# An antibody Fv against a Phenylobacterium monooxygenase

The target is an antibiotic biosynthesis monooxygenase from Phenylobacterium, or possibly one domain of it. The binding site is mostly helical, with a few loop residues, and mixes charged side chains with small nonpolar patches.

Target: MYVITRRFQSMSSVAEAAARAEAGLAPMLVAATGFKGYHIIDAGGGVGLSVTMFETREDADRVKDRALDWIRQNLSDLYQGEPEVTAGEVIYSARPETMGGREASSVQTEARPH

Starting Fv: VH: EVQLEQSGAELMKPGASVKISCKATGYTFTDSGIEWIKQRPGHSLEWIGEIQIRSGNLYYNEKVKGKVTFTADASSNTAYMQLSSLTSEDSAVYYCARNYRVESYWGQGTTLTVSS VL: DIELTQSPATLSVTPGDSVSLSCRASQSIRSGLHWYQQKSHESPRLLIKYASSLASGIPSRFSGSGSGTDFTLSINSVETEDFGVYFCQQIYGDTKTFGGGTKLDIK

Structure prediction before any mutation:
């Protein structure tokens, strides 16, 4: 799993950014091969974060430039400076067990904390 | 002040190609993309696609694949749209537009007439 | 493609009337709708972004509302400069489709 984080500063409204992204960006991400998740976080203090998750680095690379183009064109009135981008491979993941999908196993399924 | 100035009207024969220009002034050309819109007489507006100047990425309406090519020249602050294999259905007014934040700027339109 | 149906096709009014123009999407587009005005022999002008956000320089007599599939452009007390054609555009899908337009005519 590959994750792209974007950190935005001096945001006038994270909620408005999320509403625009829900309408204009999320459909493209959801339809993309290997898409695993998209989250927008209001971190307070005028800081917004986005987390976009894909199955592989190659999957993320296919859409990352289009997503950035959209962000610059549609959200740049809501933040200052350039977003700080950090991306990498997930090397550990732990999640709560889901109904009917529980596994007491290693890293090939949802991880069990110890 | 932001301005988009398009090239003049074109009269073309079927099967020819044409290149329409859109010169941008009053802003940093690489800060936003240029969209292209078609309007046939008696029809609504049709989104053709866009070019993102900074990245060079191109996004086409699926219905115009193979018909339309976008380019840009950053040294002249000009975006171009080329239409190939012209037919009478390509007769329309073509607009370039810059949408940035809550602002929208449109070129004056370029009338293309394809007549045999 | 996401289809947008505008109604009515034509609306005849007297200056001072208040009007509402309808745009309906074939599927939910959330708030991903823009409204444009086009006067005869002019380029389109953006009125409303994202269903309800007034564009720069647009008079406050214009307003937009709706989300999902049903959207409304309202003009409170129509002025003579408001006559023309109004288009909705969705930006939710990969193809940014437009509605068929509503012509606002003087009665």
């Amino acid at each position: 799993m590959y994750v792209i984080t974007r950190r935005f500063q001096s945001m006038s409204s994270v909620a408005e950014a999320a509403a625009r992204a829900e309408a204009g960006l999320a459909p493209m991400l959801v339809a993309a091969t290997g898409f695993k998740g998209y989250h927008i976080i209001d971190a307070g203090g005028g800081v917004g974060l986005s987390v976009t998750m894909f199955e592989t680095r190659e999957d993320a690379d296919r859409v990352k430039d289009r997503a950035l183009d959209w962000i610059r064109q549609n959200l740049s009135d809501l933040y200052q400076g350039e977003p700080e981008v950090t991306a990498g491979e997930v090397i550990y993941s732990a999640r709560p067990e889901t109904m009917g999908g529980r596994e007491a196993s290693s890293v090939q399924t949802e991880a069990r904390p110890h | 002040e932001v301005q988009l100035e398009q090239s003049g009207a074109e009269l073309m024969k079927p099967g020819a190609s044409v290149k329409i220009s859109c010169k941008a002034t009053g802003y940093t050309f690489t800060d936003s993309g240029i969209e292209w819109i078609k309007q046939r007489p008696g029809h609504s507006l049709e989104w053709i696609g866009e070019i993102q100047i900074r990245s060079g990425n191109l996004y086409y309406n699926e219905k115009v694949k193979g018909k339309v090519t976008f380019t840009a020249d950053a040294s002249s602050n000009t975006a171009y749209m080329q239409l190939s294999s012209l037919t009478s259905e390509d007769s329309a007014v073509y607009y370039c537009a810059r949408n940035y934040r809550v602002e929208s700027y449109w070129g004056q339109g370029t009338t293309l007439t394809v007549s045999s | 493609d996401i289809e947008l149906t505008q109604s009515p096709a034509t609306l005849s009014v007297t200056p001072g009337d208040s009007v509402s123009l309808s745009c309906r999407a074939s599927q939910s587009i959330r708030s991903g709708l823009h409204w444009y005005q086009q006067k005869s022999h002019e380029s389109p002008r953006l009125l409303i972004k994202y269903a309800s956000s007034l564009a720069s320089g647009i008079p406050s007599r214009f307003s937009g509302s709706g989300s999902g599939t049903d959207f409304t452009l309202s003009i409170n007390s129509v002025e003579t400069e408001d006559f023309g054609v109004y288009f909705c555009q969705q930006i939710y899908g990969d193809t940014k489709t437009f509605g068929g337009g509503t012509k606002l005519d003087i009665k």

Every structure and binding outcome here is computed, not measured. Numbering runs sequentially along each chain. Residues marked VH or VL are the binder's, and unmarked ones are the target's. Each mutant is built on and compared with the template, the best design so far.

## CDR-H3 and the neighbouring VL loops

The first mutant changes VH arginine 101 to lysine and VL arginine 30 to serine. The VH arginine rests on Ser76 and Asp77 and hydrogen-bonds to the Gln73 and Ser76 backbones, while the VL arginine forms a salt bridge with Glu22. The pair yields a binder predicted to grip more firmly, and it becomes the template. The lysine keeps only the packing, while the serine hydrogen-bonds to Glu22 and reaches Ala23. A short side chain may fit that helix better, though neither swap is isolated.

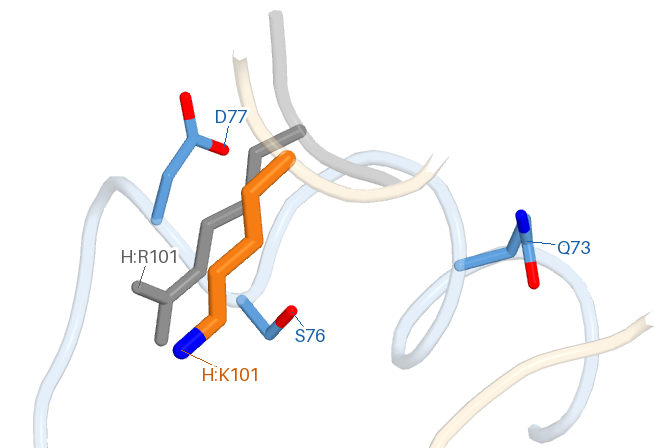
VH arginine 101 to lysine beside Gln73, Ser76 and Asp77, with the old side chain gray, the new one orange and target residues blue. Dashes in these pictures mark polar contacts in a single prediction; a bond that most other predictions lack is treated as absent in the text.

Consider VH tyrosine 100 to tryptophan, VH lysine 101 to arginine and VL tyrosine 50 to phenylalanine. The old residues contact, respectively, Gln73 and Ser76; Ser76 and Asp77; and Arg20, Ala23 and Asn74. The set improves predicted binding and is carried forward. The tryptophan lies against Arg72, and the arginine regains its bond to Ser76. The phenylalanine gives up a hydrogen bond to Asn74 but packs against it and Trp70, suggesting that this patch suits a plain ring.

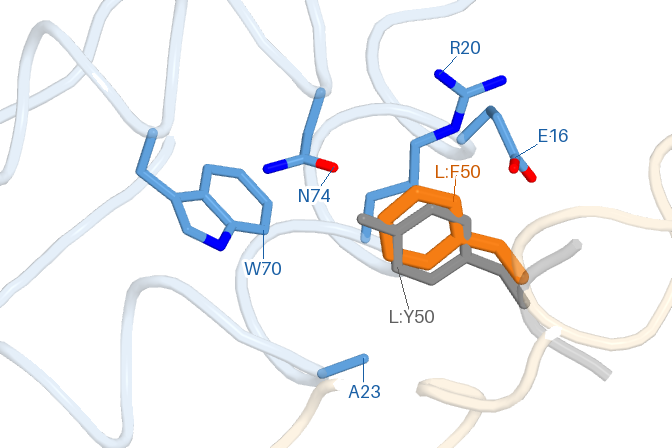
VL tyrosine 50 to phenylalanine, with Arg20, Ala23, Trp70 and Asn74.

## CDR-H2 and CDR-L3

Next come VH glutamine 52 to tyrosine, VL glycine 93 to leucine and VL aspartate 94 to tryptophan. The glutamine touches Asp69 and hydrogen-bonds to Gln73, the glycine has no steady partner, and the aspartate pairs with Arg66. Together they are a predicted setback. The tyrosine packs on Asp69 and Gln73, the leucine grazes Pro27, and the tryptophan covers Met28 and Arg66. The added packing may not repay the lost polar bonds.

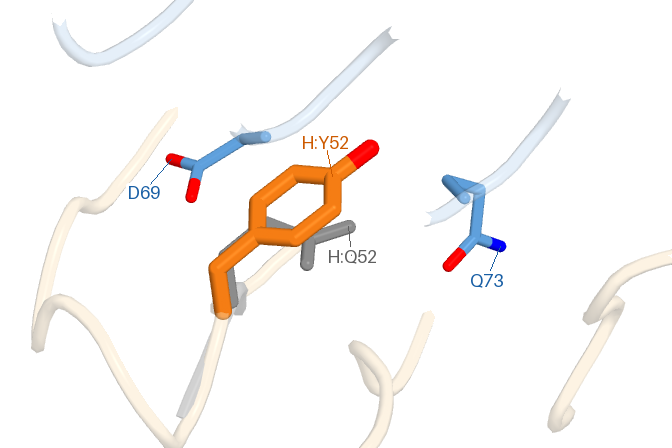
VH glutamine 52 to tyrosine, with Asp69 and Gln73.

A related mutant combines VH glutamine 52 to tyrosine and VL glycine 93 to leucine with VH asparagine 99 to threonine, where the old residue makes a backbone hydrogen bond to Gln73. Predicted affinity is roughly preserved, so the template stays. This time the tyrosine does hydrogen-bond to Gln73, perhaps offsetting the threonine, which only packs there.

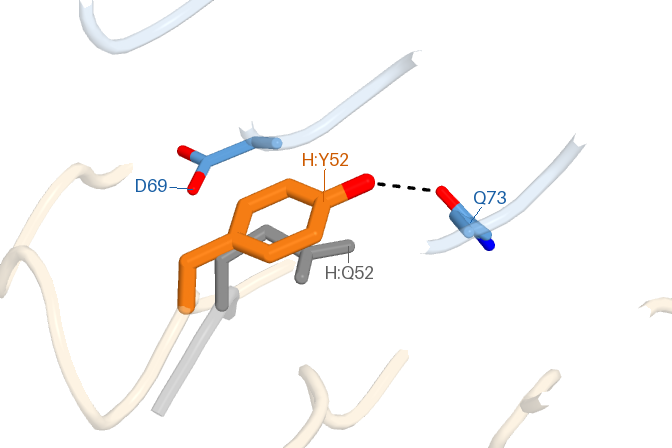
VH glutamine 52 to tyrosine in this combination, beside Asp69 and Gln73.

VH serine 55 to arginine and VH arginine 101 to tyrosine replace a hydrogen-bond donor to Asp69 and the residue spanning Ser76 and Asp77. The predicted advantage goes to the template. The new arginine pairs with Asp65 but sits near Lys64, and the tyrosine holds Ser76 without Asp77. The VH Gln52 bond to Gln73 and the VL Asp94 salt bridge also vanish, suggesting a costly shift in pose.

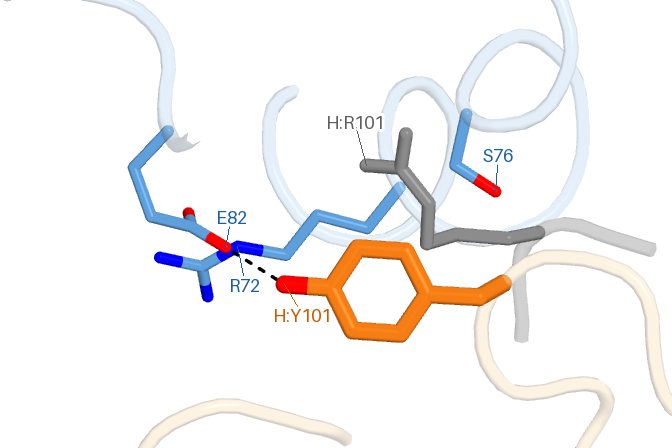
VH arginine 101 to tyrosine near Arg72, Ser76 and Glu82, with the old binder laid onto the new pose.

## Around Arg20 and Ala23

VL phenylalanine 50 to histidine and VL aspartate 94 to lysine alter the ring against Arg20, Ala23, Trp70 and Asn74, and the partner of Arg66. In this mutant, predicted recognition is far poorer. The histidine hydrogen-bonds to Arg20 but leaves Ala23 and Trp70. The lysine hardly reaches Arg66, which probably repels it.

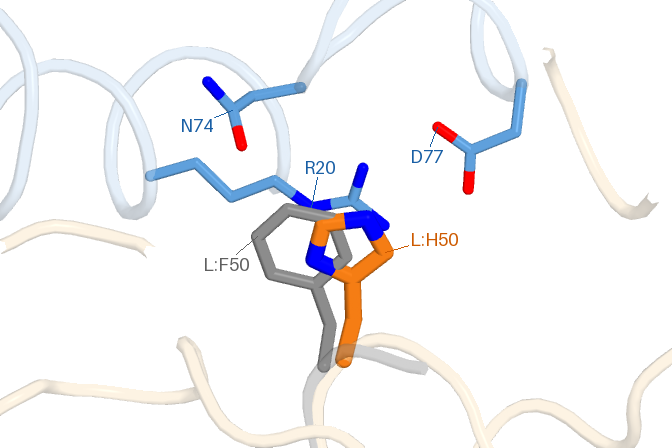
VL phenylalanine 50 to histidine near Arg20, Asn74 and Asp77, with the old binder laid onto the new pose.

VH tryptophan 100 to aspartate replaces the ring on Arg72, and VL isoleucine 29 to tryptophan enlarges a residue that brushes Ala23. These yield a binder predicted to grip far less firmly. No reliable binding mode emerges, so lost packing and a distorted CDR-L1 are only guesses.

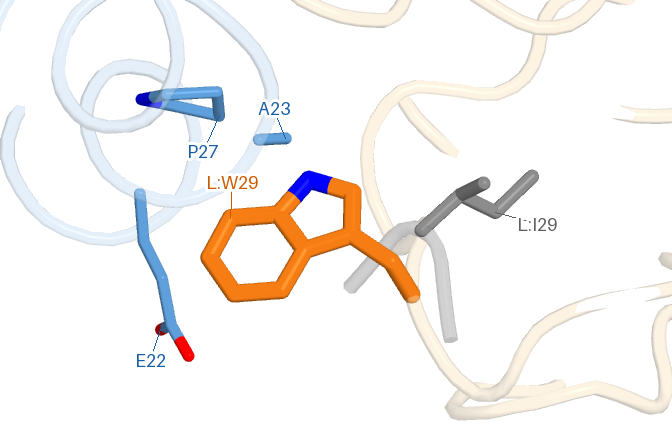
VL isoleucine 29 to tryptophan near Glu22, Ala23 and Pro27, with the mutant laid onto the template's pose.

Consider VH serine 55 to isoleucine, at a hydrogen bond to Asp69, with VL glycine 32 to tryptophan, where the glycine just meets Ala23. The pair sharply worsens predicted binding. The placement is again uncertain, but isoleucine cannot replace the hydroxyl, and tryptophan may crowd the target's helix.

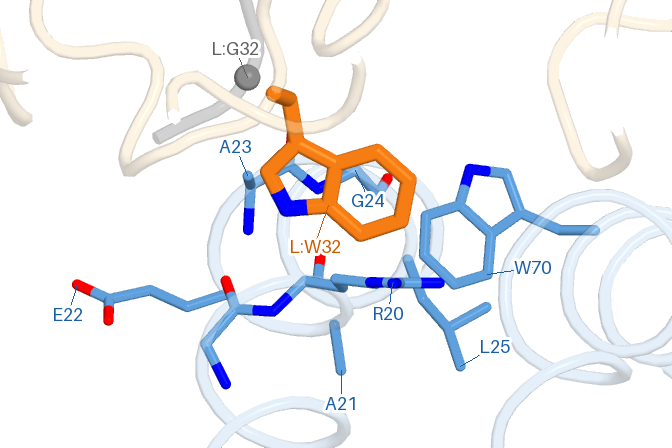
VL glycine 32 to tryptophan near Arg20, Ala23, Gly24 and Trp70, with the mutant laid onto the template's pose.

The next swaps are VH glutamine 52 to histidine, at Asp69 and Gln73; VL phenylalanine 50 to tyrosine, on the Trp70 patch; and VL isoleucine 91 to glutamate, at the edge of Ala23 and Gly24. Introduced together, they are a large predicted setback. The histidine loses Gln73, the tyrosine bonds to Asn74 but leaves Trp70, and the glutamate finds no steady partner. An unpaired charge there is plausibly costly.

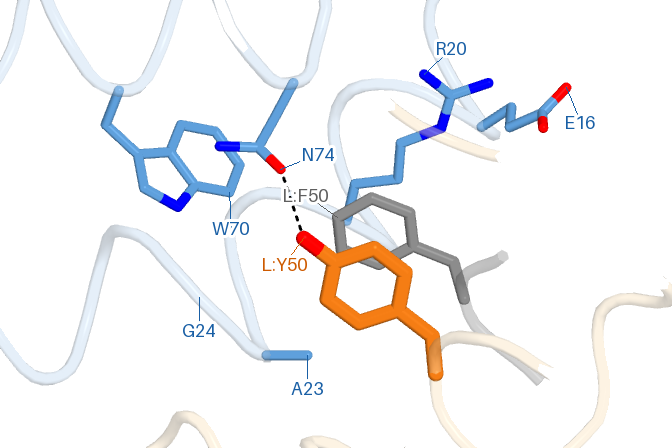
VL phenylalanine 50 to tyrosine, with Arg20, Ala23, Trp70 and Asn74.

VH serine 32 to leucine and VL isoleucine 91 to threonine alter faint contacts, the first with Gln73 and the second with Ala23 and Gly24. Predicted affinity holds about level, and the template stays. The leucine skims Arg72 and the threonine keeps the same light contacts. Some contacts elsewhere disappear, including the VH Gln52 bond to Gln73, at no evident cost.

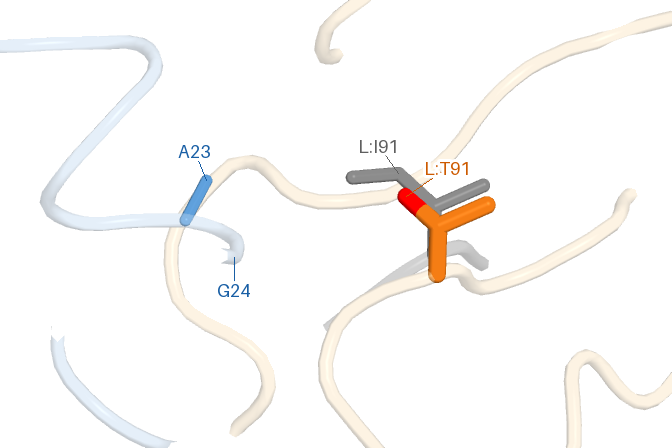
VL isoleucine 91 to threonine, with Ala23 and Gly24.

## Arg66, Gln73 and Glu16

VL alanine 55 to methionine changes a residue with no steady target contact, and VL aspartate 94 to tryptophan replaces the salt bridge to Arg66. The predicted advantage goes to the mutant, which becomes the template. The tryptophan packs on Arg66, while the methionine stays out of contact. An aromatic face suits arginine, and an exposed salt bridge may be worth little. Still, this tryptophan also appeared in a losing mutant, so context matters.

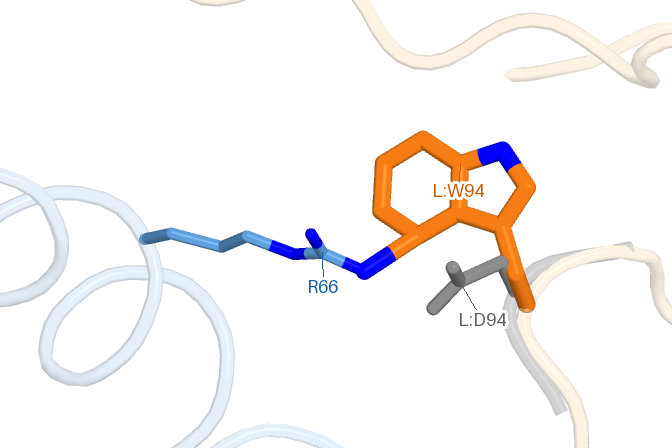
VL aspartate 94 to tryptophan, with Arg66.

Now take VH glycine 33 to arginine, VH arginine 101 to isoleucine and VL serine 31 to glycine. The old residues respectively graze Gln73, rest on Ser76 and Asp77, and hydrogen-bond to the Ala19 backbone. Predicted recognition is far poorer than the template's. The new arginine presses on Gln73, the isoleucine leaves Ser76 for Arg20 and Asn74, and the glycine loses Ala19. VH Gln52 and VL Lys49 also lose their bonds to Gln73 and Asp77, so a disrupted polar network is a likely cause.

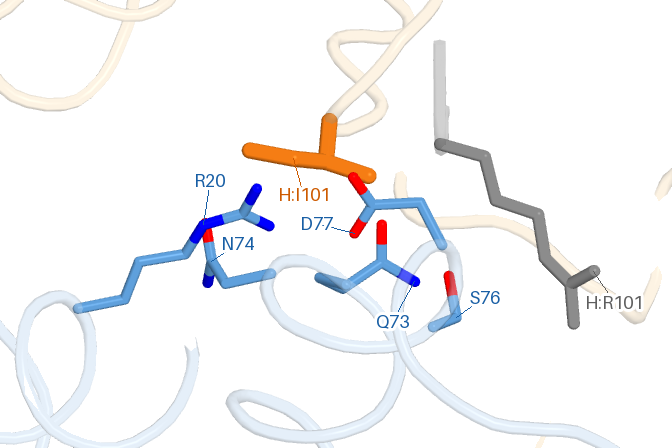
VH arginine 101 to isoleucine, with Arg20, Asn74, Ser76 and Asp77.

VH glutamine 52 to tyrosine and VH asparagine 99 to threonine return as a pair, both replacing residues hydrogen-bonded to Gln73. They yield a binder predicted to grip less firmly. The threonine keeps the backbone bond, but the tyrosine only packs, and VH Trp100 loses touch with Gln73. The bulkier ring may fit poorly here.

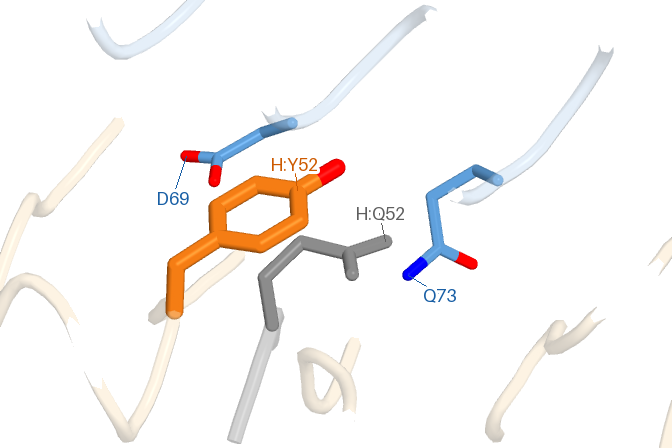
VH glutamine 52 to tyrosine, with Asp69 and Gln73.

Consider VH isoleucine 53 to leucine, VL serine 53 to isoleucine and VL glycine 93 to leucine. Only the serine has a steady contact, a hydrogen bond to Glu16. The trio improves predicted binding and becomes the template. The VL isoleucine packs on Glu16, the VL leucine brushes Pro27, and the VH leucine stays off the target. Extra nonpolar cover at the rim may help, but these modest contacts explain little.

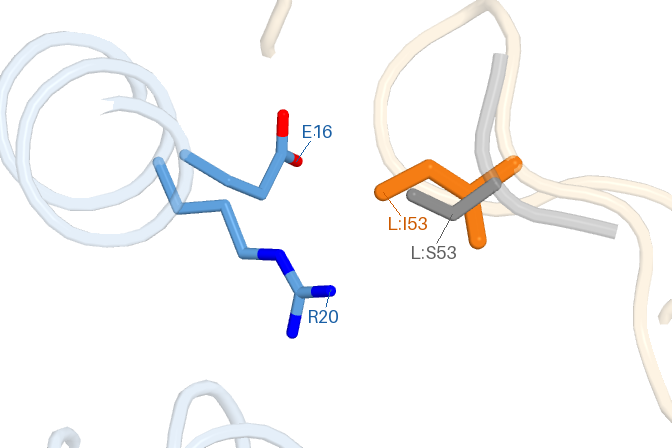
VL serine 53 to isoleucine, with Glu16 and Arg20.

## The aromatic contacts

VH tryptophan 100 to tyrosine and VL phenylalanine 50 to tyrosine restore the starting rings. The tryptophan spans Arg72, Gln73 and Ser76, and the phenylalanine covers Arg20, Ala23, Trp70 and Asn74. Introduced here, they are a large predicted setback. The VH tyrosine only skims its neighbours, and the VL tyrosine bonds to Asn74 but leaves Ala23 and Trp70. Lost packing probably explains the drop.

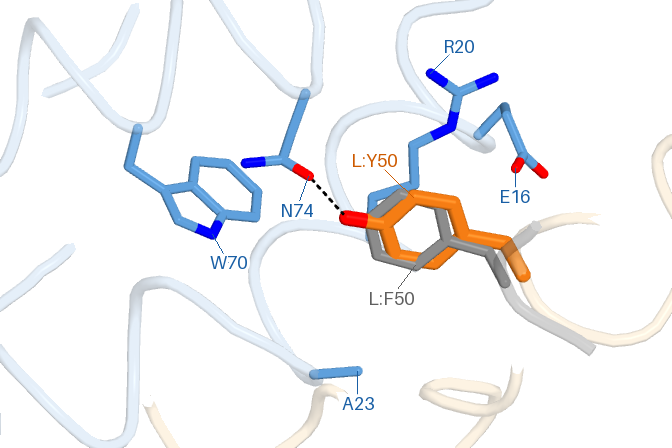
VL phenylalanine 50 to tyrosine, with Arg20, Ala23, Trp70 and Asn74.

VH tyrosine 59 to tryptophan replaces a residue lying on Arg66 and hydrogen-bonded to Asp69, while VL isoleucine 53 to lysine replaces the contact with Glu16. With both made, predicted affinity falls steeply. The tryptophan keeps only Arg66, and the lysine never settles on Glu16, perhaps repelled by Arg20. The VH Arg54 salt bridge to Glu82 also breaks.

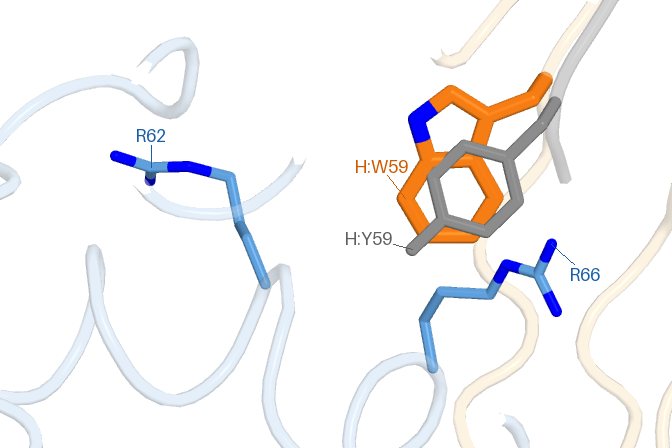
VH tyrosine 59 to tryptophan near Arg62 and Arg66, with the old binder laid onto the new pose.

Another mutant combines VH tryptophan 100 to histidine, VL glycine 32 to tyrosine and VL tryptophan 94 to aspartate. The old residues respectively span Arg72, Gln73 and Ser76, graze Ala23, and cover Met28 and Arg66. The template has a wide predicted advantage. The mutant has no dependable modelled position, though reduced packing and crowding near Ala23 are both plausible.

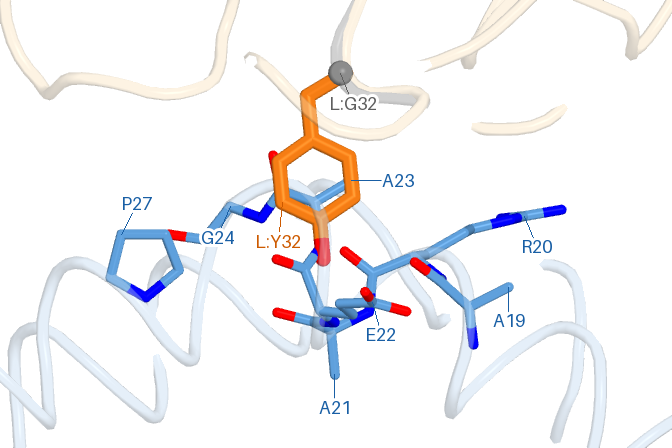
VL glycine 32 to tyrosine near Arg20, Ala23 and Gly24, with the mutant laid onto the template's pose.

## What the target wants

The best design has a confidently modelled interface and is predicted to bind far better than the start. It carries VH Leu53 and Trp100, with VL Ser30, Phe50, Ile53, Met55, Leu93 and Trp94.

Final Fv: VH: EVQLEQSGAELMKPGASVKISCKATGYTFTDSGIEWIKQRPGHSLEWIGEIQLRSGNLYYNEKVKGKVTFTADASSNTAYMQLSSLTSEDSAVYYCARNWRVESYWGQGTTLTVSS VL: DIELTQSPATLSVTPGDSVSLSCRASQSISSGLHWYQQKSHESPRLLIKFASILMSGIPSRFSGSGSGTDFTLSINSVETEDFGVYFCQQIYLWTKTFGGGTKLDIK

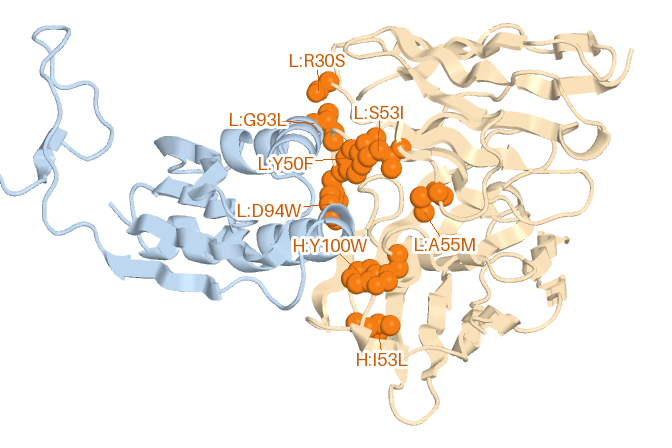
The final complex, with the target pale blue, the binder pale orange and side chains that differ from the start as orange spheres.

No swap was tested alone, so individual preferences are inferences. The predictions favor broad aromatic packing: VH Trp100 across Arg72, Gln73 and Ser76, VL Phe50 against Ala23 and Trp70, and VL Trp94 on Met28 and Arg66. At the rim, they favor a small VL Ser30 by Glu22 and a nonpolar VL Ile53 on Glu16, with VL Tyr92 retained against Pro27.

They also favor keeping the polar core. VH Ser55, Asn57 and Tyr59 hydrogen-bond to Asp69, VH Gln52 and Asn99 hold Gln73, and VH position 101 stays long and basic beside Ser76 and Asp77. The changes to avoid, on these predictions, are bulky rings at VL 29 or 32, shrinking VH Trp100, a polar ring at VL 50, glutamate at VL 91, and lysine at VL 53 or 94.